# Fitting a minibinder to a nucleotidyltransferase domain

The target is a nucleotidyltransferase domain-containing protein from the bacterial candidate phyla. Its binding site here spans a helix, the loops on either side and the start of a strand, with both nonpolar and charged side chains.

Target sequence: MPSYKEIRERLTPLFDRRGEVIAAYLFGSAAGGHLHTESDVDIALLVDQEGYEKLDRAEPYGYKAGMIAELVRTLETDKVDLVLLHQAPPLLANEVISKGKLLFSRDEKARHEFEVSAKLRYLDTKPLREIKRRYLYERTKRGEFSKVKGAW

Starting minibinder, 69 residues: MRVRIKIVEKPYRYSLYYHRERGRRPLKVGDEFTVDRIEDYGKHYMMYSKEEGAIIPWVPKRWVEIIEQ

Predicted complex (target, then binder):
Amino acid sequence: MPSYKEIRERLTPLFDRRGEVIAAYLFGSAAGGHLHTESDVDIALLVDQEGYEKLDRAEPYGYKAGMIAELVRTLETDKVDLVLLHQAPPLLANEVISKGKLLFSRDEKARHEFEVSAKLRYLDTKPLREIKRRYLYERTKRGEFSKVKGAW
Amino acid sequence: MRVRIKIVEKPYRYSLYYHRERGRRPLKVGDEFTVDRIEDYGKHYMMYSKEEGAIIPWVPKRWVEIIEQ
Repeated sequence: MPSYKEIRERLTPLFDRRGEVIAAYLFGSAAGGHLHTESDVDIALLVDQEGYEKLDRAEPYGYKAGMIAELVRTLETDKVDLVLLHQAPPLLANEVISKGKLLFSRDEKARHEFEVSAKLRYLDTKPLREIKRRYLYERTKRGEFSKVKGAW
Repeated sequence: MRVRIKIVEKPYRYSLYYHRERGRRPLKVGDEFTVDRIEDYGKHYMMYSKEEGAIIPWVPKRWVEIIEQ
């Protein structure tokens, strides 16, 4: 199975010539360094929405299948999975940005804006009770609850 | 060109893609496709079928029988 460095080196020219690709990540077992012969290479893409829609309409097979074919050809394996980050559930998107490894970036500003948005969506899916408990703990640690009327 | 899958040795996750409606499934022995483009990578083919709305990526040549030119 190819390493993170080898995957990045092989895929960079592909992503560079694909103008709709804003950023790409390696995630899953391959990103964690726990590669096995049966493991997939899990790729996540952040794509320009307008570019995605044009290509998806123009290709008989759709965007995702076409890009999987390009990935398979480039990596010389059919053990590839592809996630489009604009379509990913919040939990999956957060896993990619927090535990994945960056393979390619065309626009760092857009990538960072996406990552902030994905993190916020992920936090919105957690129970409110958990968020409030964490916040209260941090304030108590700083001594902000030393006065009754200033507590809240 | 028509091709037939005569051998399947292991389940493949991306053996066949369909546009939006069917998703993907493993190849099965006996599958037949009208292929409009084929690329030869030594031991593997990349096969494209506009009629089927499918790409059959990285299939071993020995699995494939050409049944009609």

All structures and changes in binding described here are predictions, not measurements. Each variant applies one or more swaps to the working design, meaning the best so far, and is compared with it.

## Salt bridges and the binder's strands

Q: Binder Arg24, on a strand, forms a salt bridge with target Asp81, while the binder's loop residue Pro57 rests on target Val72. What do R24I and P57Q do together?

A: The variant is predicted to bind far worse, and it cannot be placed reliably on the target. Losing a charge pair and making a nonpolar contact polar could both contribute.

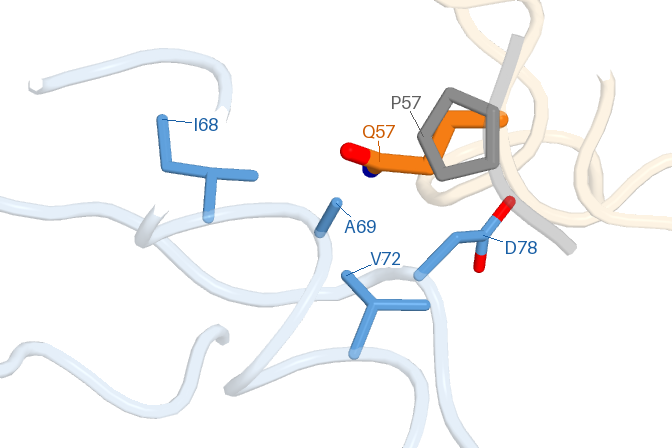
P57Q is overlaid on the earlier pose near target Val72, with the old side chain gray, the new one orange and target residues blue. Only one of the repeated predictions is pictured each time, with dashes for its possible hydrogen bonds; the text goes by what most predictions agree on, which may be fewer bonds.

Q: On another strand, binder Glu39 pairs with target Arg73. How does E39D fare alongside R24V, which changes the partner of target Asp81?

A: It underperforms in silico, with an uncertain binding position. Valine cannot form a salt bridge and aspartate has less reach than glutamate, so both pairings may suffer.

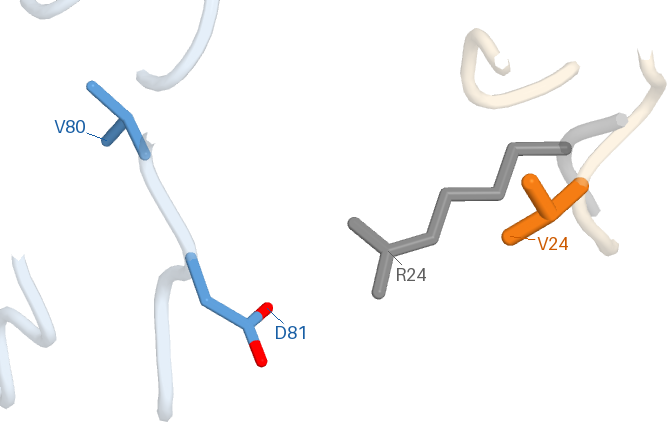
R24V is laid onto the earlier pose beside target Val80 and Asp81.

Q: Binder Met47 sits on a strand and makes no consistent contact with the target. What happens with M47L?

A: The calculation favors it, and it becomes the working design. Leu47 has no regular partner on the target either, but binder Lys50 gains contact with target Tyr61. The benefit may be indirect, perhaps through how the strand sits.

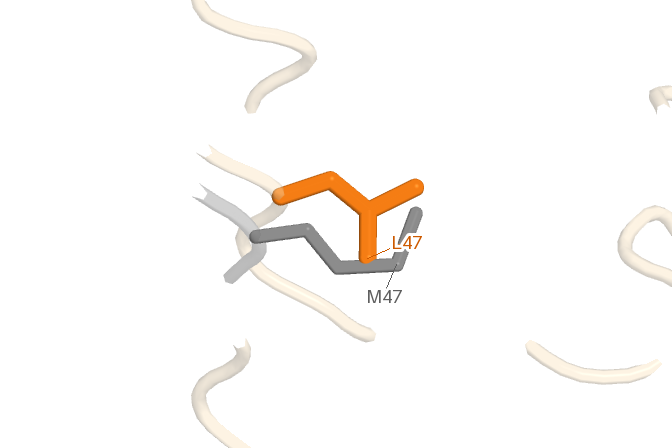
M47L is shown with no target residue close enough to draw.

## The binder's loops and the acidic edges

Q: From a binder loop, Arg20 forms a salt bridge with target Asp56, hydrogen-bonds to the backbone of Asp56 and Glu59, and lies against Tyr61 and Gly62. What does R20Y do?

A: Predicted binding is worse. Tyr20 only grazes target Tyr61, and binder Lys50 loses contact with target Pro60. A neutral ring is probably a poor substitute for arginine among acidic groups and backbone oxygens.

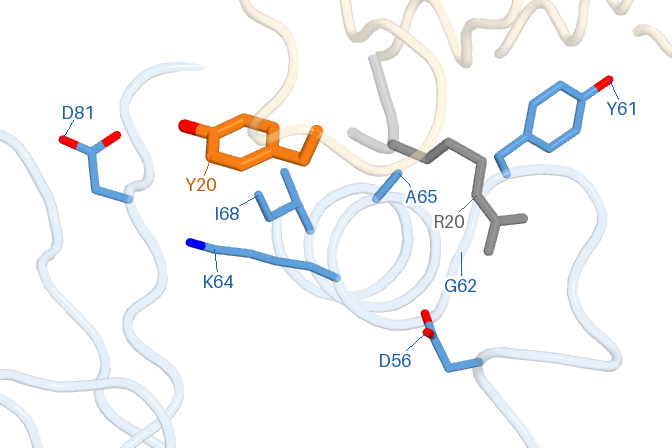
R20Y appears with target residues including Asp56, Tyr61 and Gly62.

Q: Binder Tyr12, also in a loop, leans on target Lys79. How does Y12D compare?

A: It is strongly disfavored by the calculation. Asp12 lands near target Asp78, suggesting repulsion between the acids. Binder Arg20 also loses its bridge to target Asp56, and binder Lys50 its contact with target Tyr61.

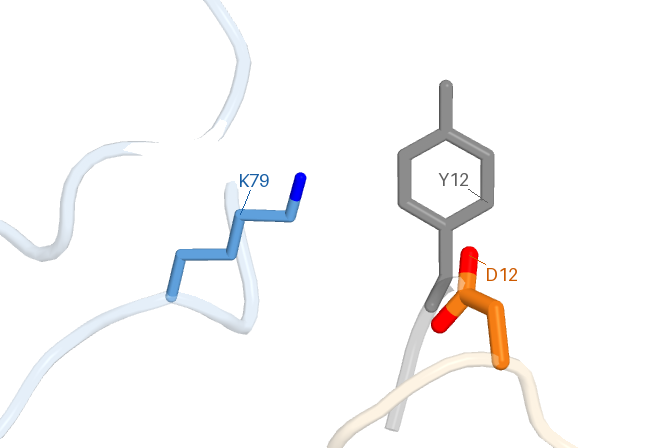
Y12D is shown beside target Lys79.

Q: The binder's loop residue Trp58 spreads across target Val72, Glu76, Thr77 and Asp78. What follows from W58E?

A: The variant underperforms badly in silico, and no dependable pose emerges. The likely trouble is that a broad ring gives way to a negative charge beside acidic target residues.

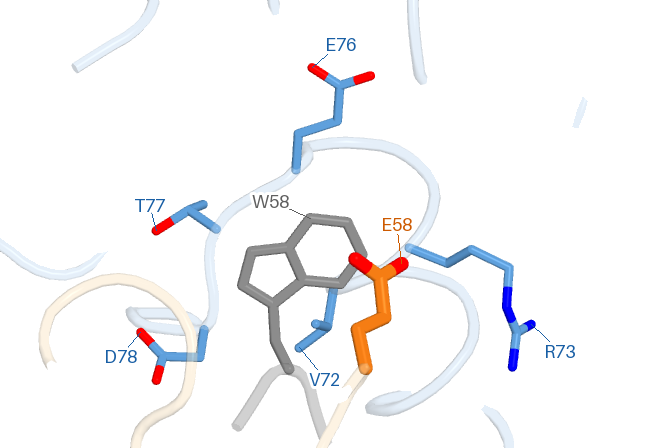
W58E appears with target Val72, Arg73, Glu76, Thr77 and Asp78.

Q: Binder Ser15 lies in a loop with no regular target partner, while binder Arg24 pairs with target Asp81. What about S15N with R24K?

A: This pair is predicted to bind worse. Lys24 keeps the bridge and Asn15 stays unengaged. Binder Arg13 gains contacts with target Glu38, but binder Arg20 loses its hydrogen bond to the backbone of target Asp56, and binder Lys50 leaves target Pro60. Lysine may not reproduce arginine's geometry, though Asn15 could equally be responsible.

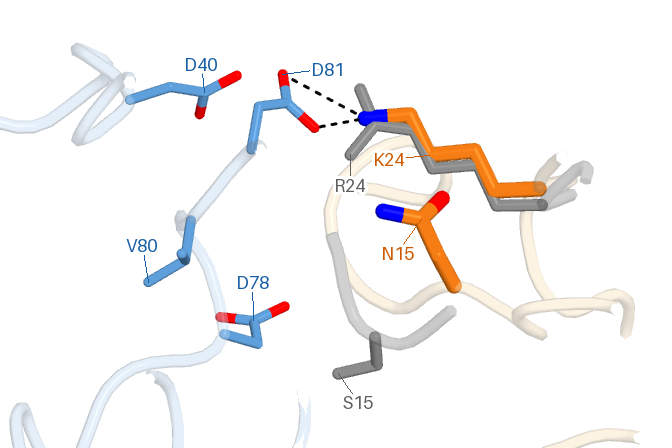
R24K and S15N are shown with target Asp40, Asp78, Val80 and Asp81.

Q: Binder Asp36, on a strand, just brushes target Tyr61, and binder Trp58 covers the patch around target Val72. How do D36Y and W58I fare?

A: The calculation heavily disfavors them and leaves the binder's placement unclear. Isoleucine may be too small to replace tryptophan despite being nonpolar, but its effect cannot be separated from that of Tyr36.

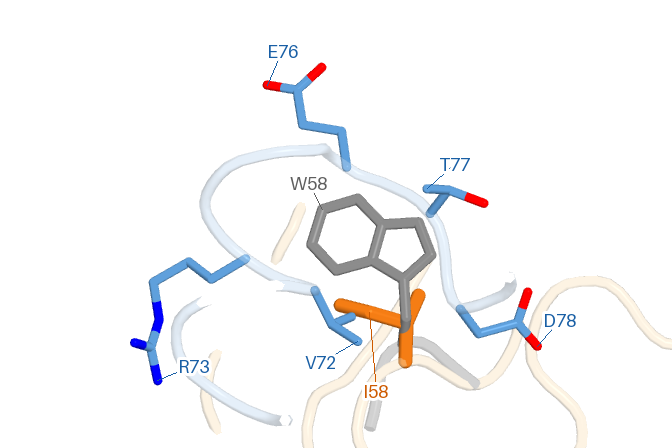
W58I is superimposed on the earlier pose near target Val72, Glu76, Thr77 and Asp78.

## The target helix and the loop before it

Q: Binder Ile55 extends from a strand onto target Tyr61, Ala65 and Ala69. What is the effect of I55K?

A: Modelled binding is far worse, with no trustworthy arrangement of the complex. This nonpolar patch probably offers lysine nothing to repay the cost of pulling its charge out of water.

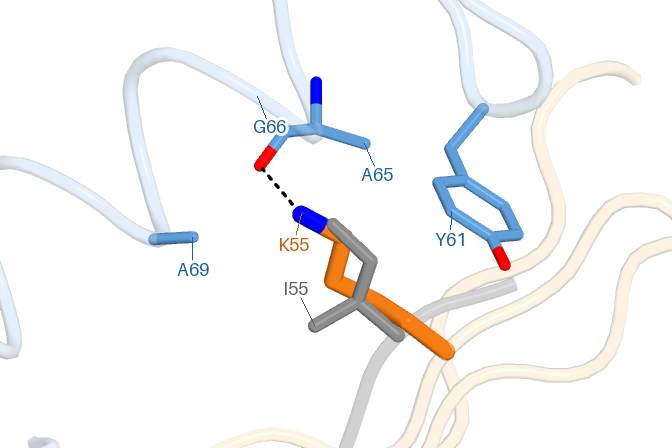
I55K appears with target Tyr61, Ala65, Gly66 and Ala69.

Q: The binder's loop residue Tyr41 lies against target Arg73 and hydrogen-bonds to it. What if Y41S accompanies I55Y, at the position facing target Tyr61, Ala65 and Ala69?

A: The variant underperforms by a wide margin in silico, and its contacts cannot be read reliably. Serine gives up a ring against the arginine, while tyrosine may crowd the space isoleucine fills.

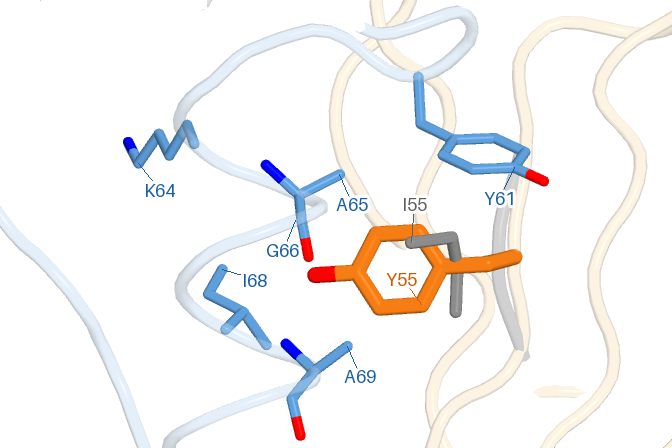
I55Y is overlaid on the earlier pose near target Tyr61, Ala65 and Ala69.

Q: Binder Gly53, on the same strand as Ile55, hardly reaches target Pro60 and Tyr61. What does G53R do?

A: It is predicted to bind better and joins the working design. Arg53 rests against target Pro60, plausibly supplying surface that glycine lacks. Binder Met46 gains contact with target Arg73, and binder Tyr48 with target Ala69, although binder Lys50 leaves target Tyr61.

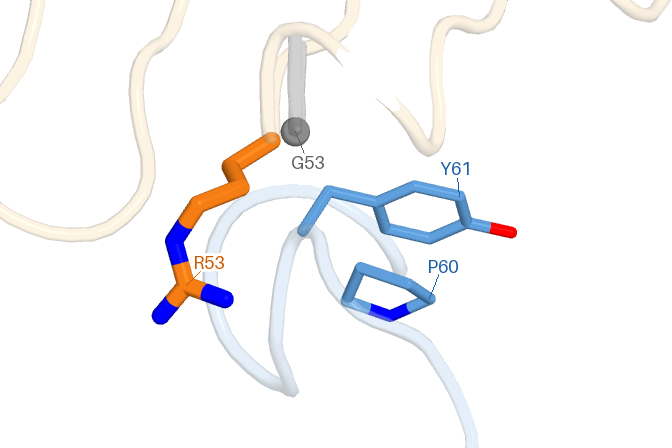
G53R is shown beside target Pro60 and Tyr61.

Q: Binder Tyr41 now touches target Arg73 without a hydrogen bond, and the binder's strand residue Ala54 skims target Tyr61. How do Y41F and A54L compare?

A: Together they outperform the working design in silico, and both are kept. Phe41 still lies on Arg73, suggesting the hydroxyl is dispensable, while Leu54 remains marginal to Tyr61. Binder Tyr14 trades contact with target Asp78 for a hydrogen bond to the backbone of target Glu38. Binder Tyr18 meets target Ala65, and binder Tyr48 leaves target Ala69. Neither swap can be credited alone.

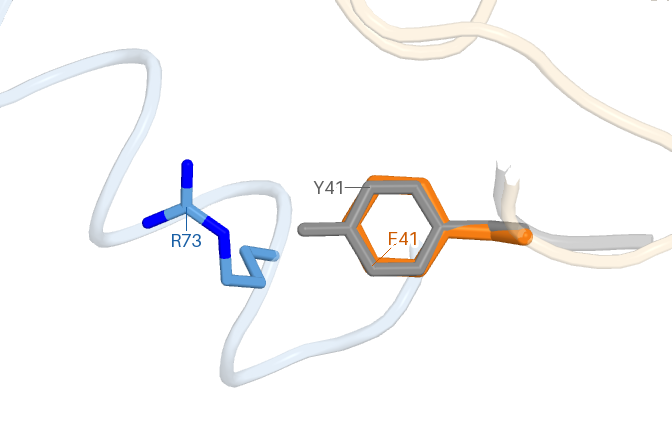
Y41F appears next to target Arg73.

## Across the charged rim and the nonpolar center

Q: The binder's loop residue Lys50 bridges to target Glu59 and touches target Pro60. What happens when K50Y is combined with R24I, opposite target Asp81?

A: The expected binding is much worse. Tyr50 contacts target Pro60 and Tyr61, but Ile24 disengages and both salt bridges vanish. Binder Tyr14 and Arg20 also lose hydrogen bonds to the target backbone. The added packing apparently cannot offset these losses.

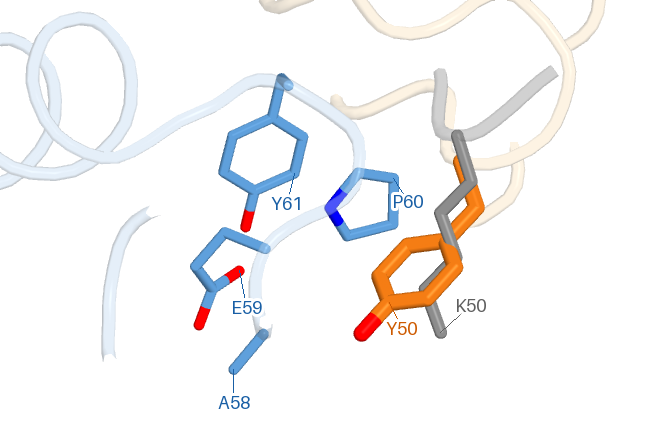
K50Y is shown with target Ala58, Glu59, Pro60 and Tyr61.

Q: Binder Arg24 and Glu39 pair with target Asp81 and Arg73, respectively. What do R24E and E39A do?

A: They are sharply disfavored by the calculation. Neither new residue holds a target contact, and the same backbone hydrogen bonds disappear. Binder Arg37 no longer sits near the like-charged target Arg73, but any relief seems small beside the lost bridges.

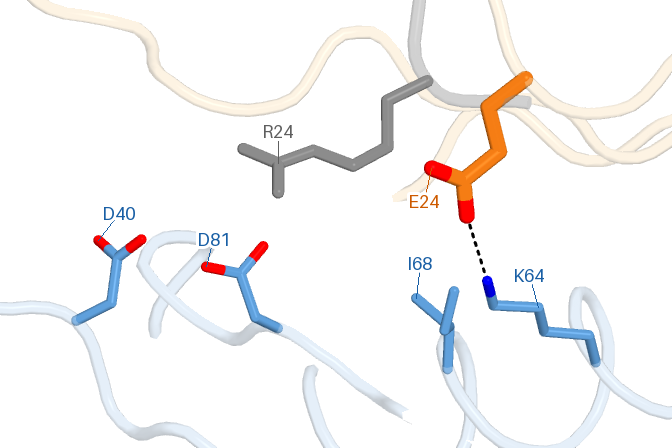
R24E appears with target Asp40, Lys64, Ile68 and Asp81.

Q: Ser15 and the binder's own Pro60 are loop residues without lasting target contacts. How do S15V and P60M fare?

A: This variant outperforms in silico and becomes the working design. Val15 lightly brushes target Asp78, while Met60 finds no regular partner. Binder Arg13 shifts its salt bridge from target Asp40 to Asp78, and binder Tyr14 loses contacts with target Glu38 and Lys79. These contacts do not clearly explain the gain.

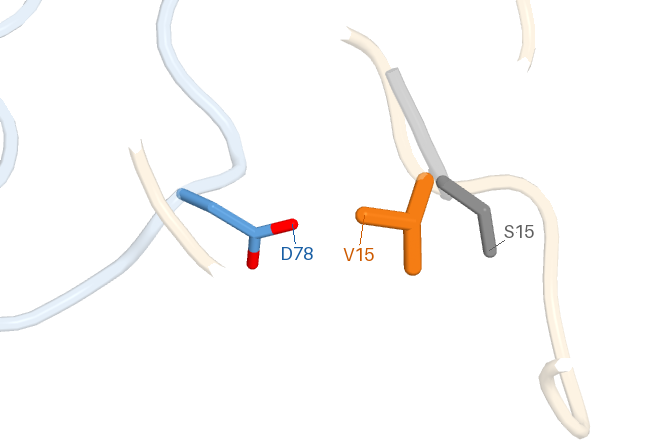
S15V is shown near target Asp78.

Q: The binder's strand residue Tyr48 touches target Tyr61 and hydrogen-bonds to target Arg73, while binder Ile55 covers target Tyr61, Ala65 and Ala69. What comes of Y48H with I55T?

A: The pair is predicted to bind far worse, leaving the pose unresolved. Both replacements are smaller and more polar, so they probably cover the nonpolar patch less well.

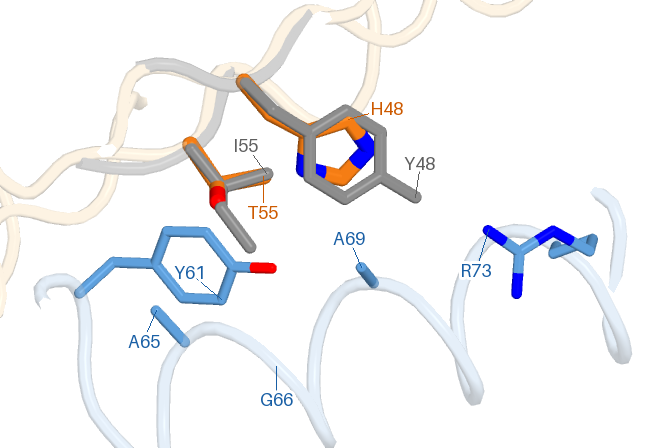
I55T and Y48H are laid onto the earlier pose near target Tyr61, Ala65, Ala69 and Arg73.

## The whole interface

The best design carries M47L, G53R, Y41F, A54L, S15V and P60M. It is predicted to bind far better than the start, with a confidently modelled interface.

Final sequence: MRVRIKIVEKPYRYVLYYHRERGRRPLKVGDEFTVDRIEDFGKHYMLYSKEERLIIPWVMKRWVEIIEQ

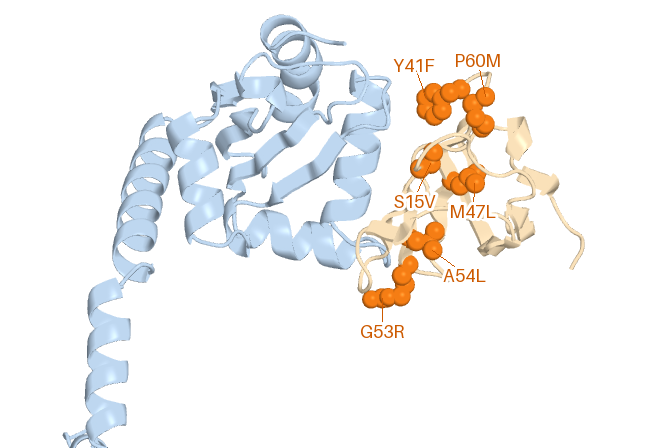
The final complex shows the target in pale blue and the binder in pale orange, with side chains that differ from the start as orange spheres.

The predictions favor nonpolar coverage of the target helix. Binder Ile55 sits on target Tyr61, Ala65 and Ala69, supported along the helix by binder Tyr18, Phe41, Met46, Tyr48 and Pro57. Isoleucine is preferred at binder position 55, and tryptophan at 58, which in the final model rests on target Asp78.

Around that center, they favor complementary charges: binder Arg20 with target Asp56, Arg24 with Asp81, Lys50 with Glu59, Arg13 with Asp78, and Glu39 with Arg73. Of these, only Arg20 is tested alone. Every variant replacing Arg24 underperforms in silico, though each carries another swap.

The calculations disfavor a charge at binder position 55, acids at 12 or 58 near target Asp78, and variants that swap away a salt-bridging charge. They favor keeping the main contacts while adjusting nearby positions, with leucine at 47, a side chain at 53 that reaches target Pro60, and the pairs Phe41 with Leu54 and Val15 with Met60.